Designing a minibinder against a helical face of a DUF4936 family protein

The site on this DUF4936 family protein from Betaproteobacteria posed a problem of mixed chemistry. Its helices presented leucine and methionine side chains among amides, hydroxyls and charged groups, so a binder had to cover nonpolar surface while compensating the polar groups for any water it displaced. The structures and outcomes described here were all predicted, with no affinity measurements behind them.

Target sequence: MGYDMQTATTLFVYYKITTAQHVTTLHLLRLMAQNLKAQYRDLEIEMMQRPEVSSDGLETWMEVYRYPGGVTSEMIAKIATSAQESGLPLARKVEIFIPLV

Starting minibinder, 85 residues: MARRKVTEDEAYEFAKEVIEEMNRRSKNPKASSRTLKIASSILKLVAEGKPPEEFESEFDKYKKEYPSDAEVIEELKKEWKKFLQ

Here is the predicted structure of the unmutated complex.
Amino acid sequence: MGYDMQTATTLFVYYKITTAQHVTTLHLLRLMAQNLKAQYRDLEIEMMQRPEVSSDGLETWMEVYRYPGGVTSEMIAKIATSAQESGLPLARKVEIFIPLV
Amino acid sequence: MARRKVTEDEAYEFAKEVIEEMNRRSKNPKASSRTLKIASSILKLVAEGKPPEEFESEFDKYKKEYPSDAEVIEELKKEWKKFLQ
Repeated sequence: MGYDMQTATTLFVYYKITTAQHVTTLHLLRLMAQNLKAQYRDLEIEMMQRPEVSSDGLETWMEVYRYPGGVTSEMIAKIATSAQESGLPLARKVEIFIPLV
Repeated sequence: MARRKVTEDEAYEFAKEVIEEMNRRSKNPKASSRTLKIASSILKLVAEGKPPEEFESEFDKYKKEYPSDAEVIEELKKEWKKFLQ
């Protein structure tokens, strides 16, 4: 028996924000995550940031999305729409990775 | 009774309840989009320092925009008013 590791897509979303936006943006992100998990019960969402603040005073945040069998294109679209509706930063960068085998 | 200031943390806790109640009562998958929009707007209004009266008008706006959810939205509006007291 083996798993199909080639289809286990992981979605990475990252962006920069000012420290002044930290508290409000974190609350918005948590609300979005709660609502997404209500739709996709097994969706895993990790939220993290770089330890350093850039010379411009910006924090770099990362959202990591995992789902059994991989994050689908439909889910990626839903996450993007949800981020827009929540008012999260528009300059979000999106990258997709699969297991290195 | 004088209106108290609502902190962002308090608004966040109420917004979580909005998500829970609307998602629990809706059988329509598309309702999740309006749920997040409503919950997020409450938090943003508090973060912007808007007066409590604007929150009530936001609920009334959403009741008109989403008539199928008007009953649950009205109940949340009443809970918000109690939360402010």

The starting binder used two helices and the loop between them. On helix 1, Y12, A15 and I19 surrounded target L31, while E8, D9, K16 and N23 hydrogen-bonded to target T24, H27, Q34 and N35, respectively. Binder S32, in the loop, reached target N35 and Q39. On helix 2, S33 bonded to target E85, and L36, S40, L43, K44 and A47 lay along the site. Each step applied several swaps to the parent, the best design up to that point.

1. Y12W with E20D ranked far worse than the starting design. On helix 1, Y12 had rested against target H27, R30 and L31, whereas E20 only grazed target Q34. The variant could not be placed reliably on the target. The larger indole may have fitted the tyrosine's space poorly, although the two swaps were not separated.

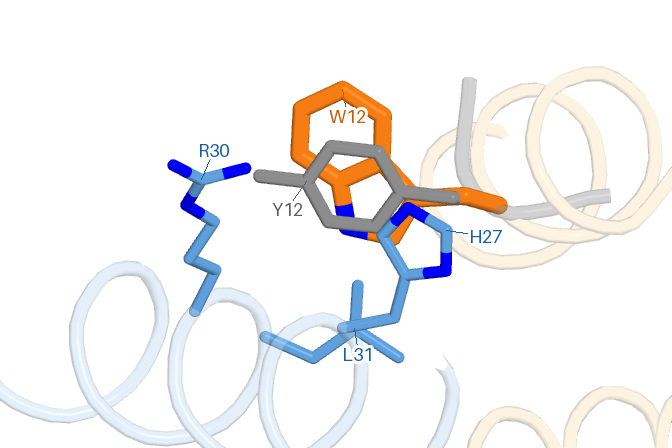
Y12W beside target H27, R30 and L31, with the old side chain gray, the new one orange and the target's residues blue. Each close-up shows one of several predicted models, with close polar atoms joined by dashes; the text counts only contacts that most of the models share.

2. N23D, S33D and L36H together were expected to hurt greatly. Binder D23 lost the hydrogen bond to target N35, while D33 left target E85 for N35, Q39 and a salt bridge with K78. Binder H36 bonded to target S86 and the M32 backbone, but binder I19, S32 and L43 each lost a contact. The new polar interactions apparently did not repay the disturbed packing.

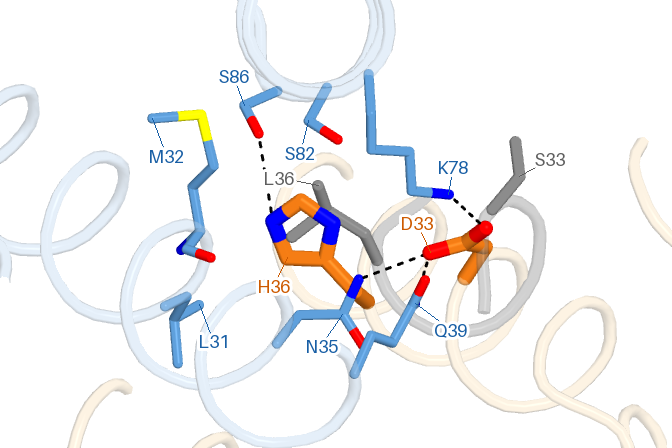
L36H and S33D among target L31, M32, N35, Q39, K78 and S86.

3. The combination of A15I, N23H and L43F ranked far below the parent. All three larger side chains kept their partners, and binder H23 added target A38. However, binder L36 came away from target L31, and binder A47 from target T24, suggesting that extra bulk propped helix 2 off the surface.

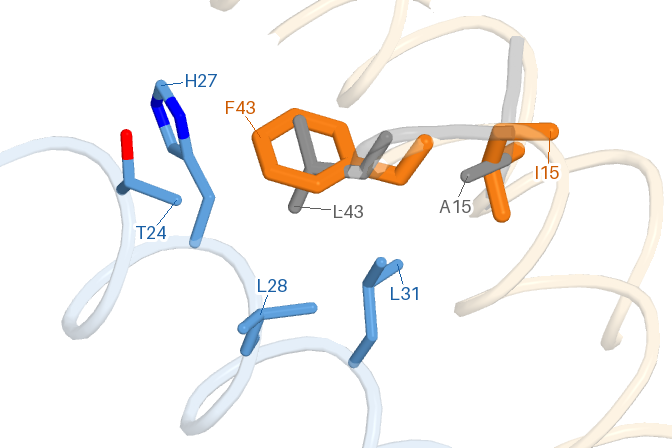
L43F and A15I against target T24, H27, L28 and L31.

4. Swapping in K16R, N23M and L36M gave a much worse ranking. Binder R16 met target Q34 as the lysine had. Binder M23 touched target A38 but could not replace the amide's hydrogen bond to N35, and binder M36 exchanged target N35 and S82 for S86. Losing hold of target N35 from both helices was a plausible cost.

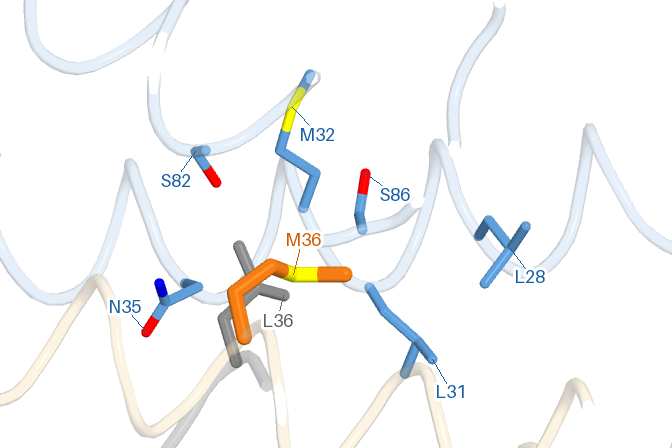
L36M with target L28, L31, M32, N35, S82 and S86.

5. S32T, L36M and L43D were expected to hurt severely. No dependable model of the complex emerged, so the new contacts were unknown. Binder L43 had covered target H27, L28 and L31, and the expense of desolvating a carboxylate beside those leucines made L43D the likeliest culprit.

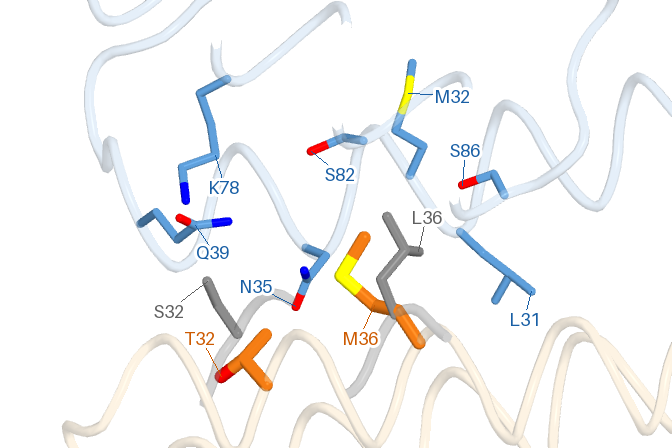
L36M and S32T, laid onto the parent's pose, near target L31, M32, N35 and Q39.

6. The variant carrying E8V, K16E and L43M ranked worse. Binder V8 could not make the glutamate's hydrogen bond to target T24, and binder M43 no longer reached target L31. Binder E16 preserved the contacts with target Q34. Either loss might have outweighed a new bond between binder S32 and target K78.

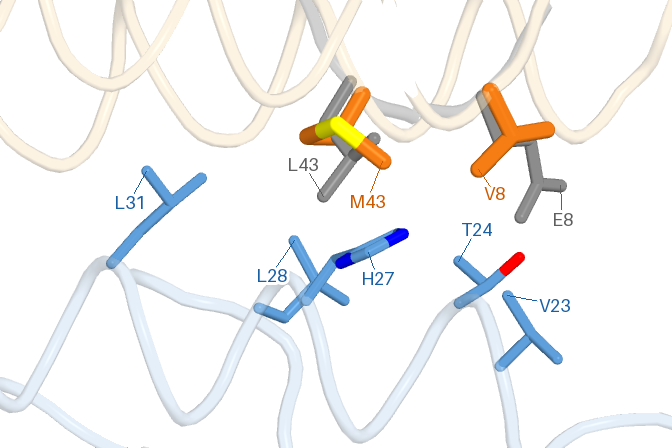
L43M and E8V alongside target V23, T24, H27, L28 and L31.

7. L43I and K44L left the ranking about unchanged, and the parent was retained. On helix 2, I43 still covered target H27, L28 and L31, and L44 lay against target L28 as the lysine had. Although binder K16 lost its packing against target Q34, these aliphatic replacements seemed to be tolerated.

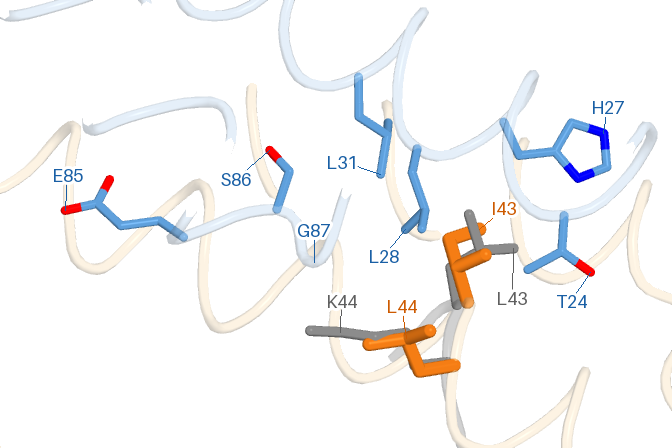
L43I and K44L facing target H27, L28, L31 and S86.

8. With K16R, E20Q and A47K, the design ranked far worse. The swapped residues kept their previous contacts, yet binder L43 parted from target L31 and binder K44 from target L28. A long lysine in the alanine's place against target T24 may have displaced that end of helix 2, though the other swaps could have contributed.

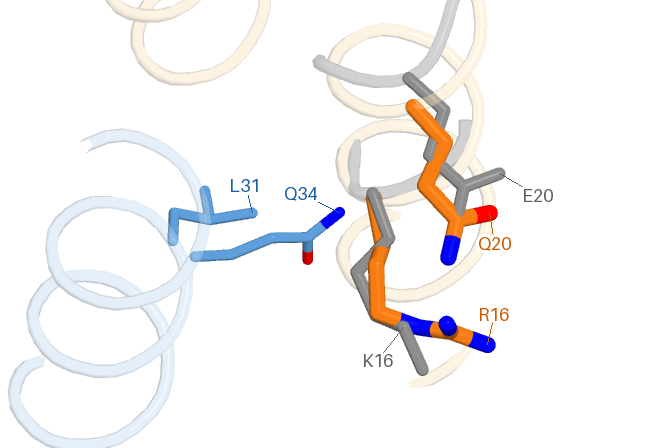
K16R and E20Q near target L31 and Q34.

9. I19A, L43Q and A47E were expected to hurt badly. The prediction yielded no trustworthy arrangement of the two chains. Binder I19 had spanned target L31, Q34 and N35, so truncating it while making binder positions 43 and 47 polar probably stripped nonpolar contact from both helices.

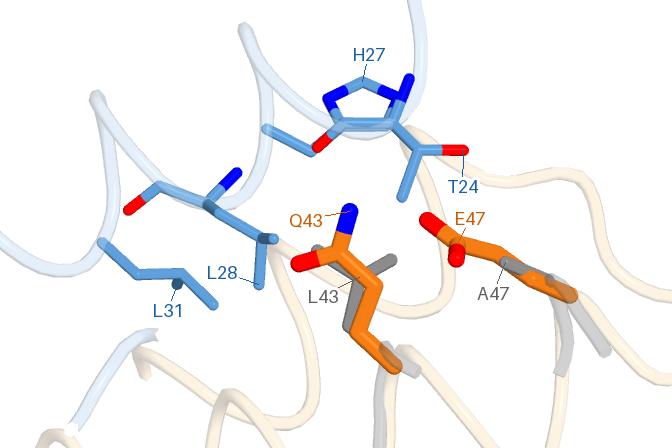
L43Q and A47E, laid onto the parent's pose, with target T24, H27, L28 and L31.

10. K16S, K37R and L43V ranked better, and all three passed into the new parent. Binder S16 kept the backbone hydrogen bond to target Q34 and replaced the lysine's packing with a side-chain bond. Binder R37 formed a salt bridge with target E85, where the lysine had lacked a stable partner, and the smaller V43 still reached target H27, L28 and L31. The gain plausibly came from adding polar links around intact packing, but no single swap could be credited.

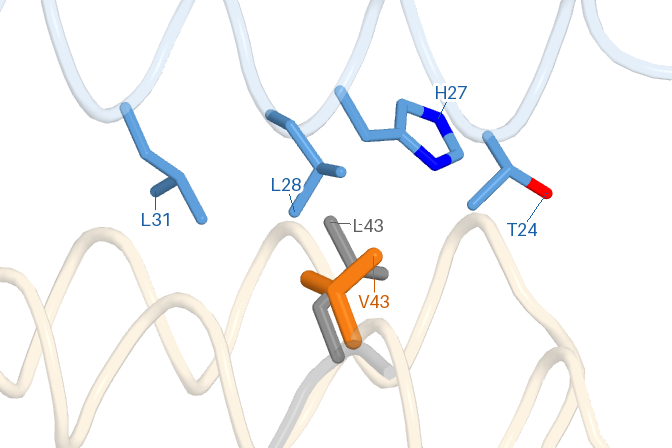
L43V against target T24, H27, L28 and L31.

11. I19L, S33N and P52L ranked about level with this parent and were not kept. Binder L19 met target L31, Q34 and N35 as its isomer had. Binder N33 hydrogen-bonded to target K78 instead of E85, while still touching the latter, in what looked like an even trade. Position 52, on helix 3, stayed out of steady contact.

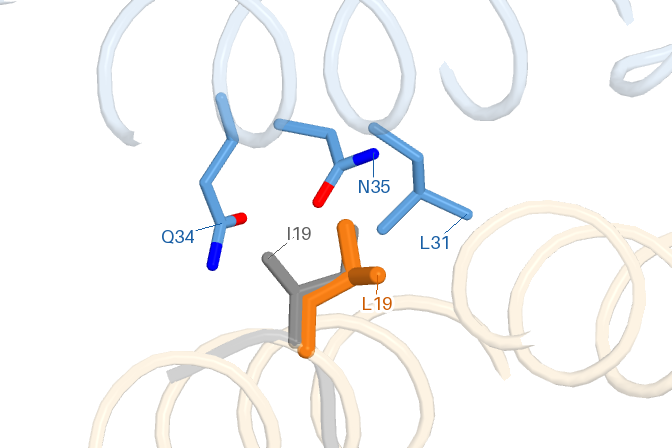
I19L beside target L31, Q34 and N35.

12. A far worse ranking followed E20S, R37E and V43A. The complex could no longer be modelled with confidence. Reversing the charge at binder position 37 would have set one carboxylate against another at target E85, and A43 was probably too short to cover the target's leucines. Either could have accounted for the drop.

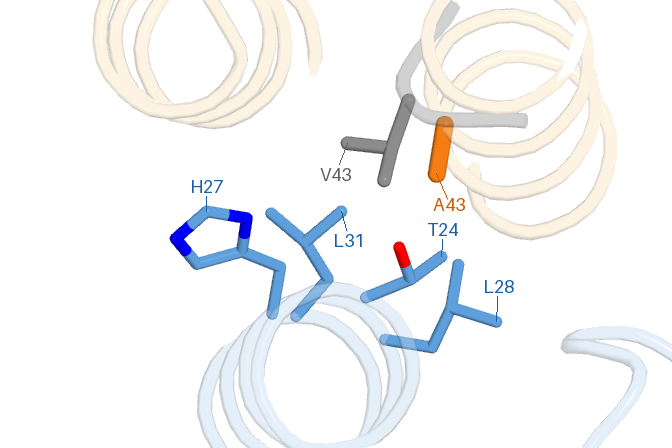
V43A, laid onto the parent's pose, near target T24, H27, L28 and L31.

13. S33N with K44R was expected neither to help nor to hurt, so the parent stood. Binder N33 again bonded to target K78. Binder R44 stayed on target L28 and added a hydrogen bond to the target backbone at S86. At the rim, where water competes, such a bond may have been worth little.

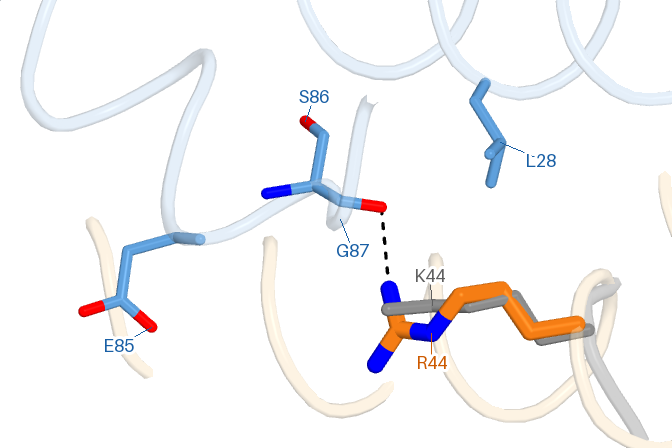
K44R with target L28, E85, S86 and G87.

14. Pairing E8V with E20D made no appreciable difference, and neither swap was adopted. Binder V8 gave up packing on target V23 and the hydrogen bond to T24, while binder D20 gained a bond to target Q34. These changes along helix 1 may have cancelled, or both may have been minor.

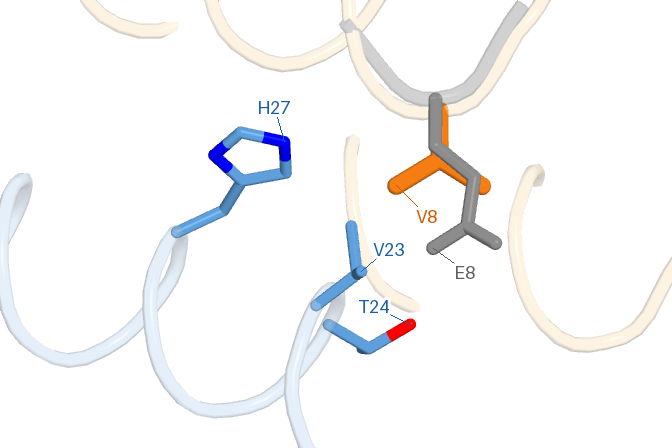
E8V near target V23, T24 and H27.

15. N23L and K44R ranked much like the parent, which remained in place. Binder L23 only brushed target N35 and A38, losing the amide's hydrogen bond, whereas binder R44 bonded to the target backbone at E85 and S86. The bond from binder position 23 therefore appeared dispensable, at least alongside this arginine.

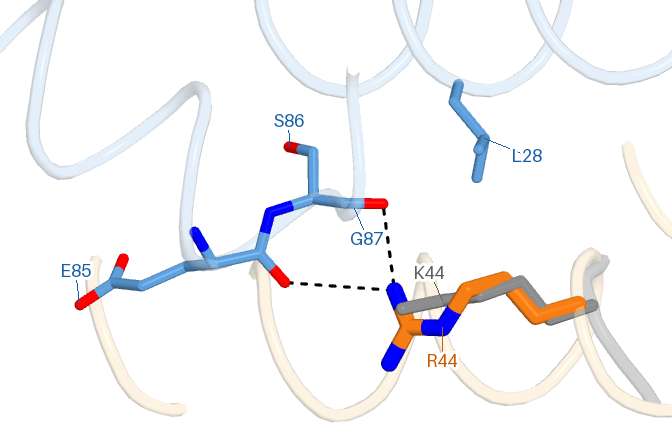
K44R beside target L28 and the stretch from E85 to G87.

16. A31G and L76V were expected to help, and the variant became the parent. In the binder loop, A31 had made no lasting contact, but G31 formed backbone hydrogen bonds to target N35 and K78, while binder S33 lost its bond to target E85. Glycine's conformational freedom probably let the loop approach more closely. V76, on helix 4, had no steady target contact, though an indirect effect could not be excluded.

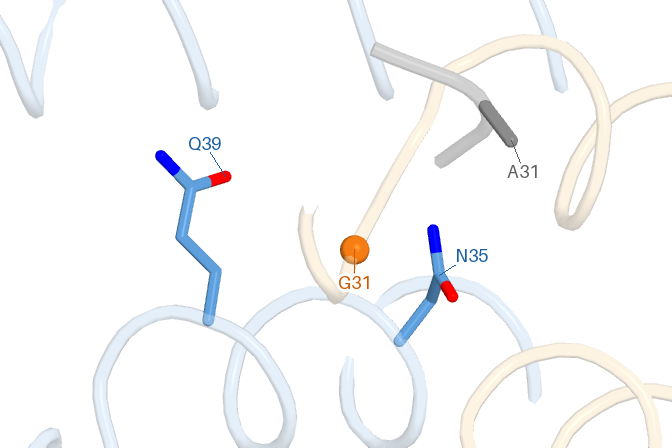
A31G near target N35 and Q39, with the old binder laid onto the new pose.

17. E8D, G31A and K44H ranked worse than the new parent. Restoring alanine removed the glycine's bonds to target N35 and K78, and the shorter binder D8 lost target V23 and T24. Binder H44 added contacts with target S86 and G87, but binder V43 slipped off target L31. The result supported a role for the glycine without isolating it.

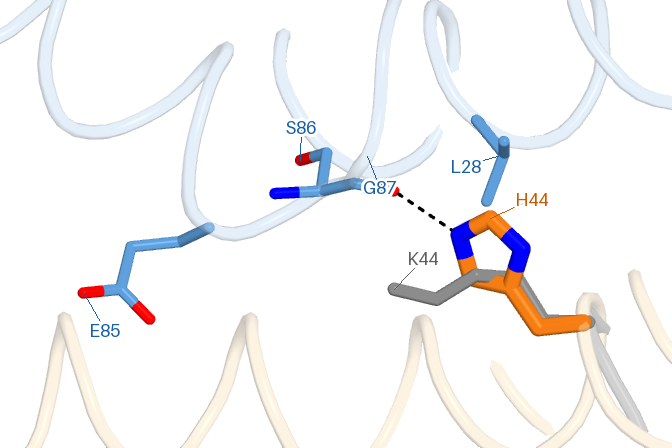
K44H among target L28, E85, S86 and G87.

18. Together, N23Y, S32T and S40I were expected to hurt. Binder Y23 spread over target N35, A38 and Q39, binder T32 moved from target N35 to Q39, and binder I40 gained target L28 and L31. Despite this added packing, binder G31 lost its backbone bonds, suggesting that bulkier neighbours had shifted the loop.

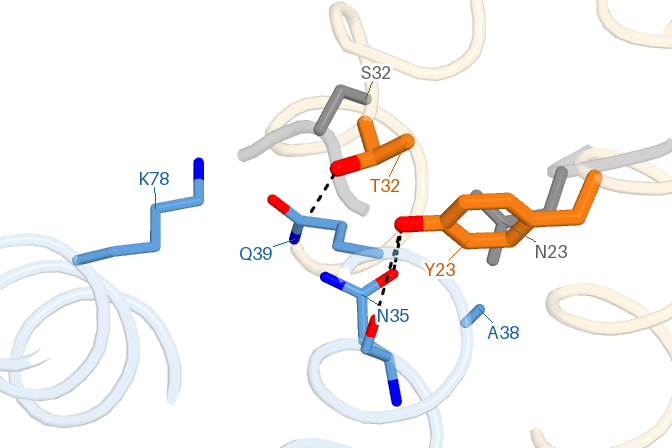
N23Y and S32T with target N35, A38, Q39 and K78.

19. G31T combined with L36H ranked worse. Binder T31 made no steady contact, and binder H36 left target L31 while gaining a hydrogen bond to target S86. New bonds from binder S32 to target N35 and Q39, and from binder S33 to target E85, apparently could not make up for the glycine's bonds and the leucine's packing.

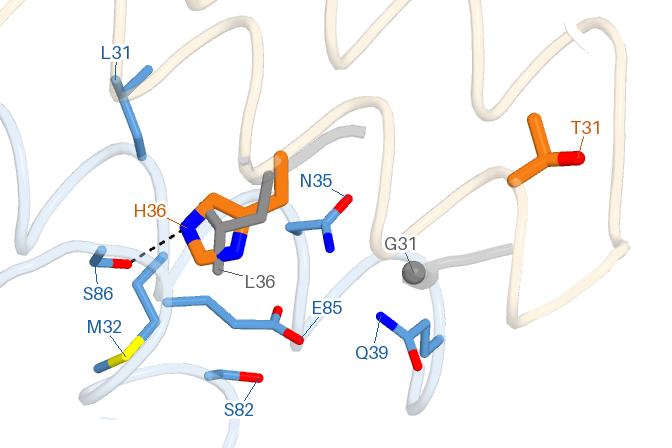
L36H and G31T near target L31, M32, N35, Q39, E85 and S86.

The best design overall came from step 16. It carried K16S, A31G, K37R, L43V and L76V, ranked far better than the start, and had a confidently predicted interface.

Final sequence: MARRKVTEDEAYEFASEVIEEMNRRSKNPKGSSRTLRIASSIVKLVAEGKPPEEFESEFDKYKKEYPSDAEVIEEVKKEWKKFLQ

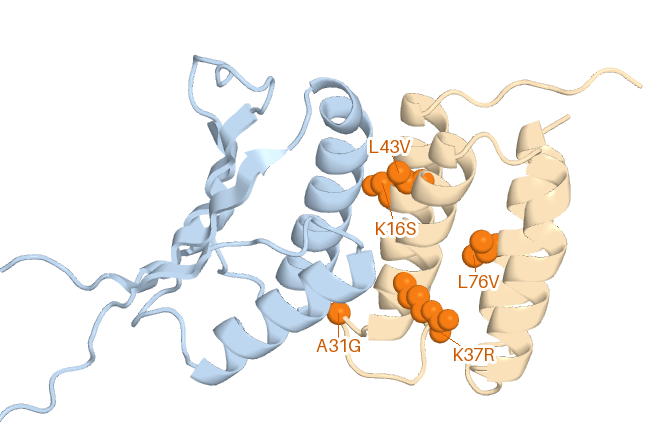
The final complex, with the target pale blue, the binder pale orange and the side chains that differ from the start as orange spheres.

The predictions favored a close nonpolar cover over target L28, L31 and M32. On helix 1 this meant tyrosine at 12, alanine at 15 and isoleucine or leucine at 19. On helix 2 it meant leucine at 36, a branched aliphatic residue (valine, leucine or isoleucine) at 43, and a small residue at 47, facing target T24. Around that cover, the favored binder offered serine at 16 to target Q34, arginine at 37 to target E85, and a loop glycine at 31 whose backbone reached target N35 and K78. Binder positions 8, 20, 23, 33 and 44 accepted some variation.

Because swaps always came in groups, the features to avoid remained inferences. The predictions disfavored designs with a charged, polar, aromatic or very small residue, or methionine, at binder position 43, histidine or methionine at 36, or an acid at 37. They also disfavored extra bulk at 12, 15 or 47 and changes that pulled the glycine loop from its partners. Added hydrogen bonds did not rescue variants that loosened the cover over target L31.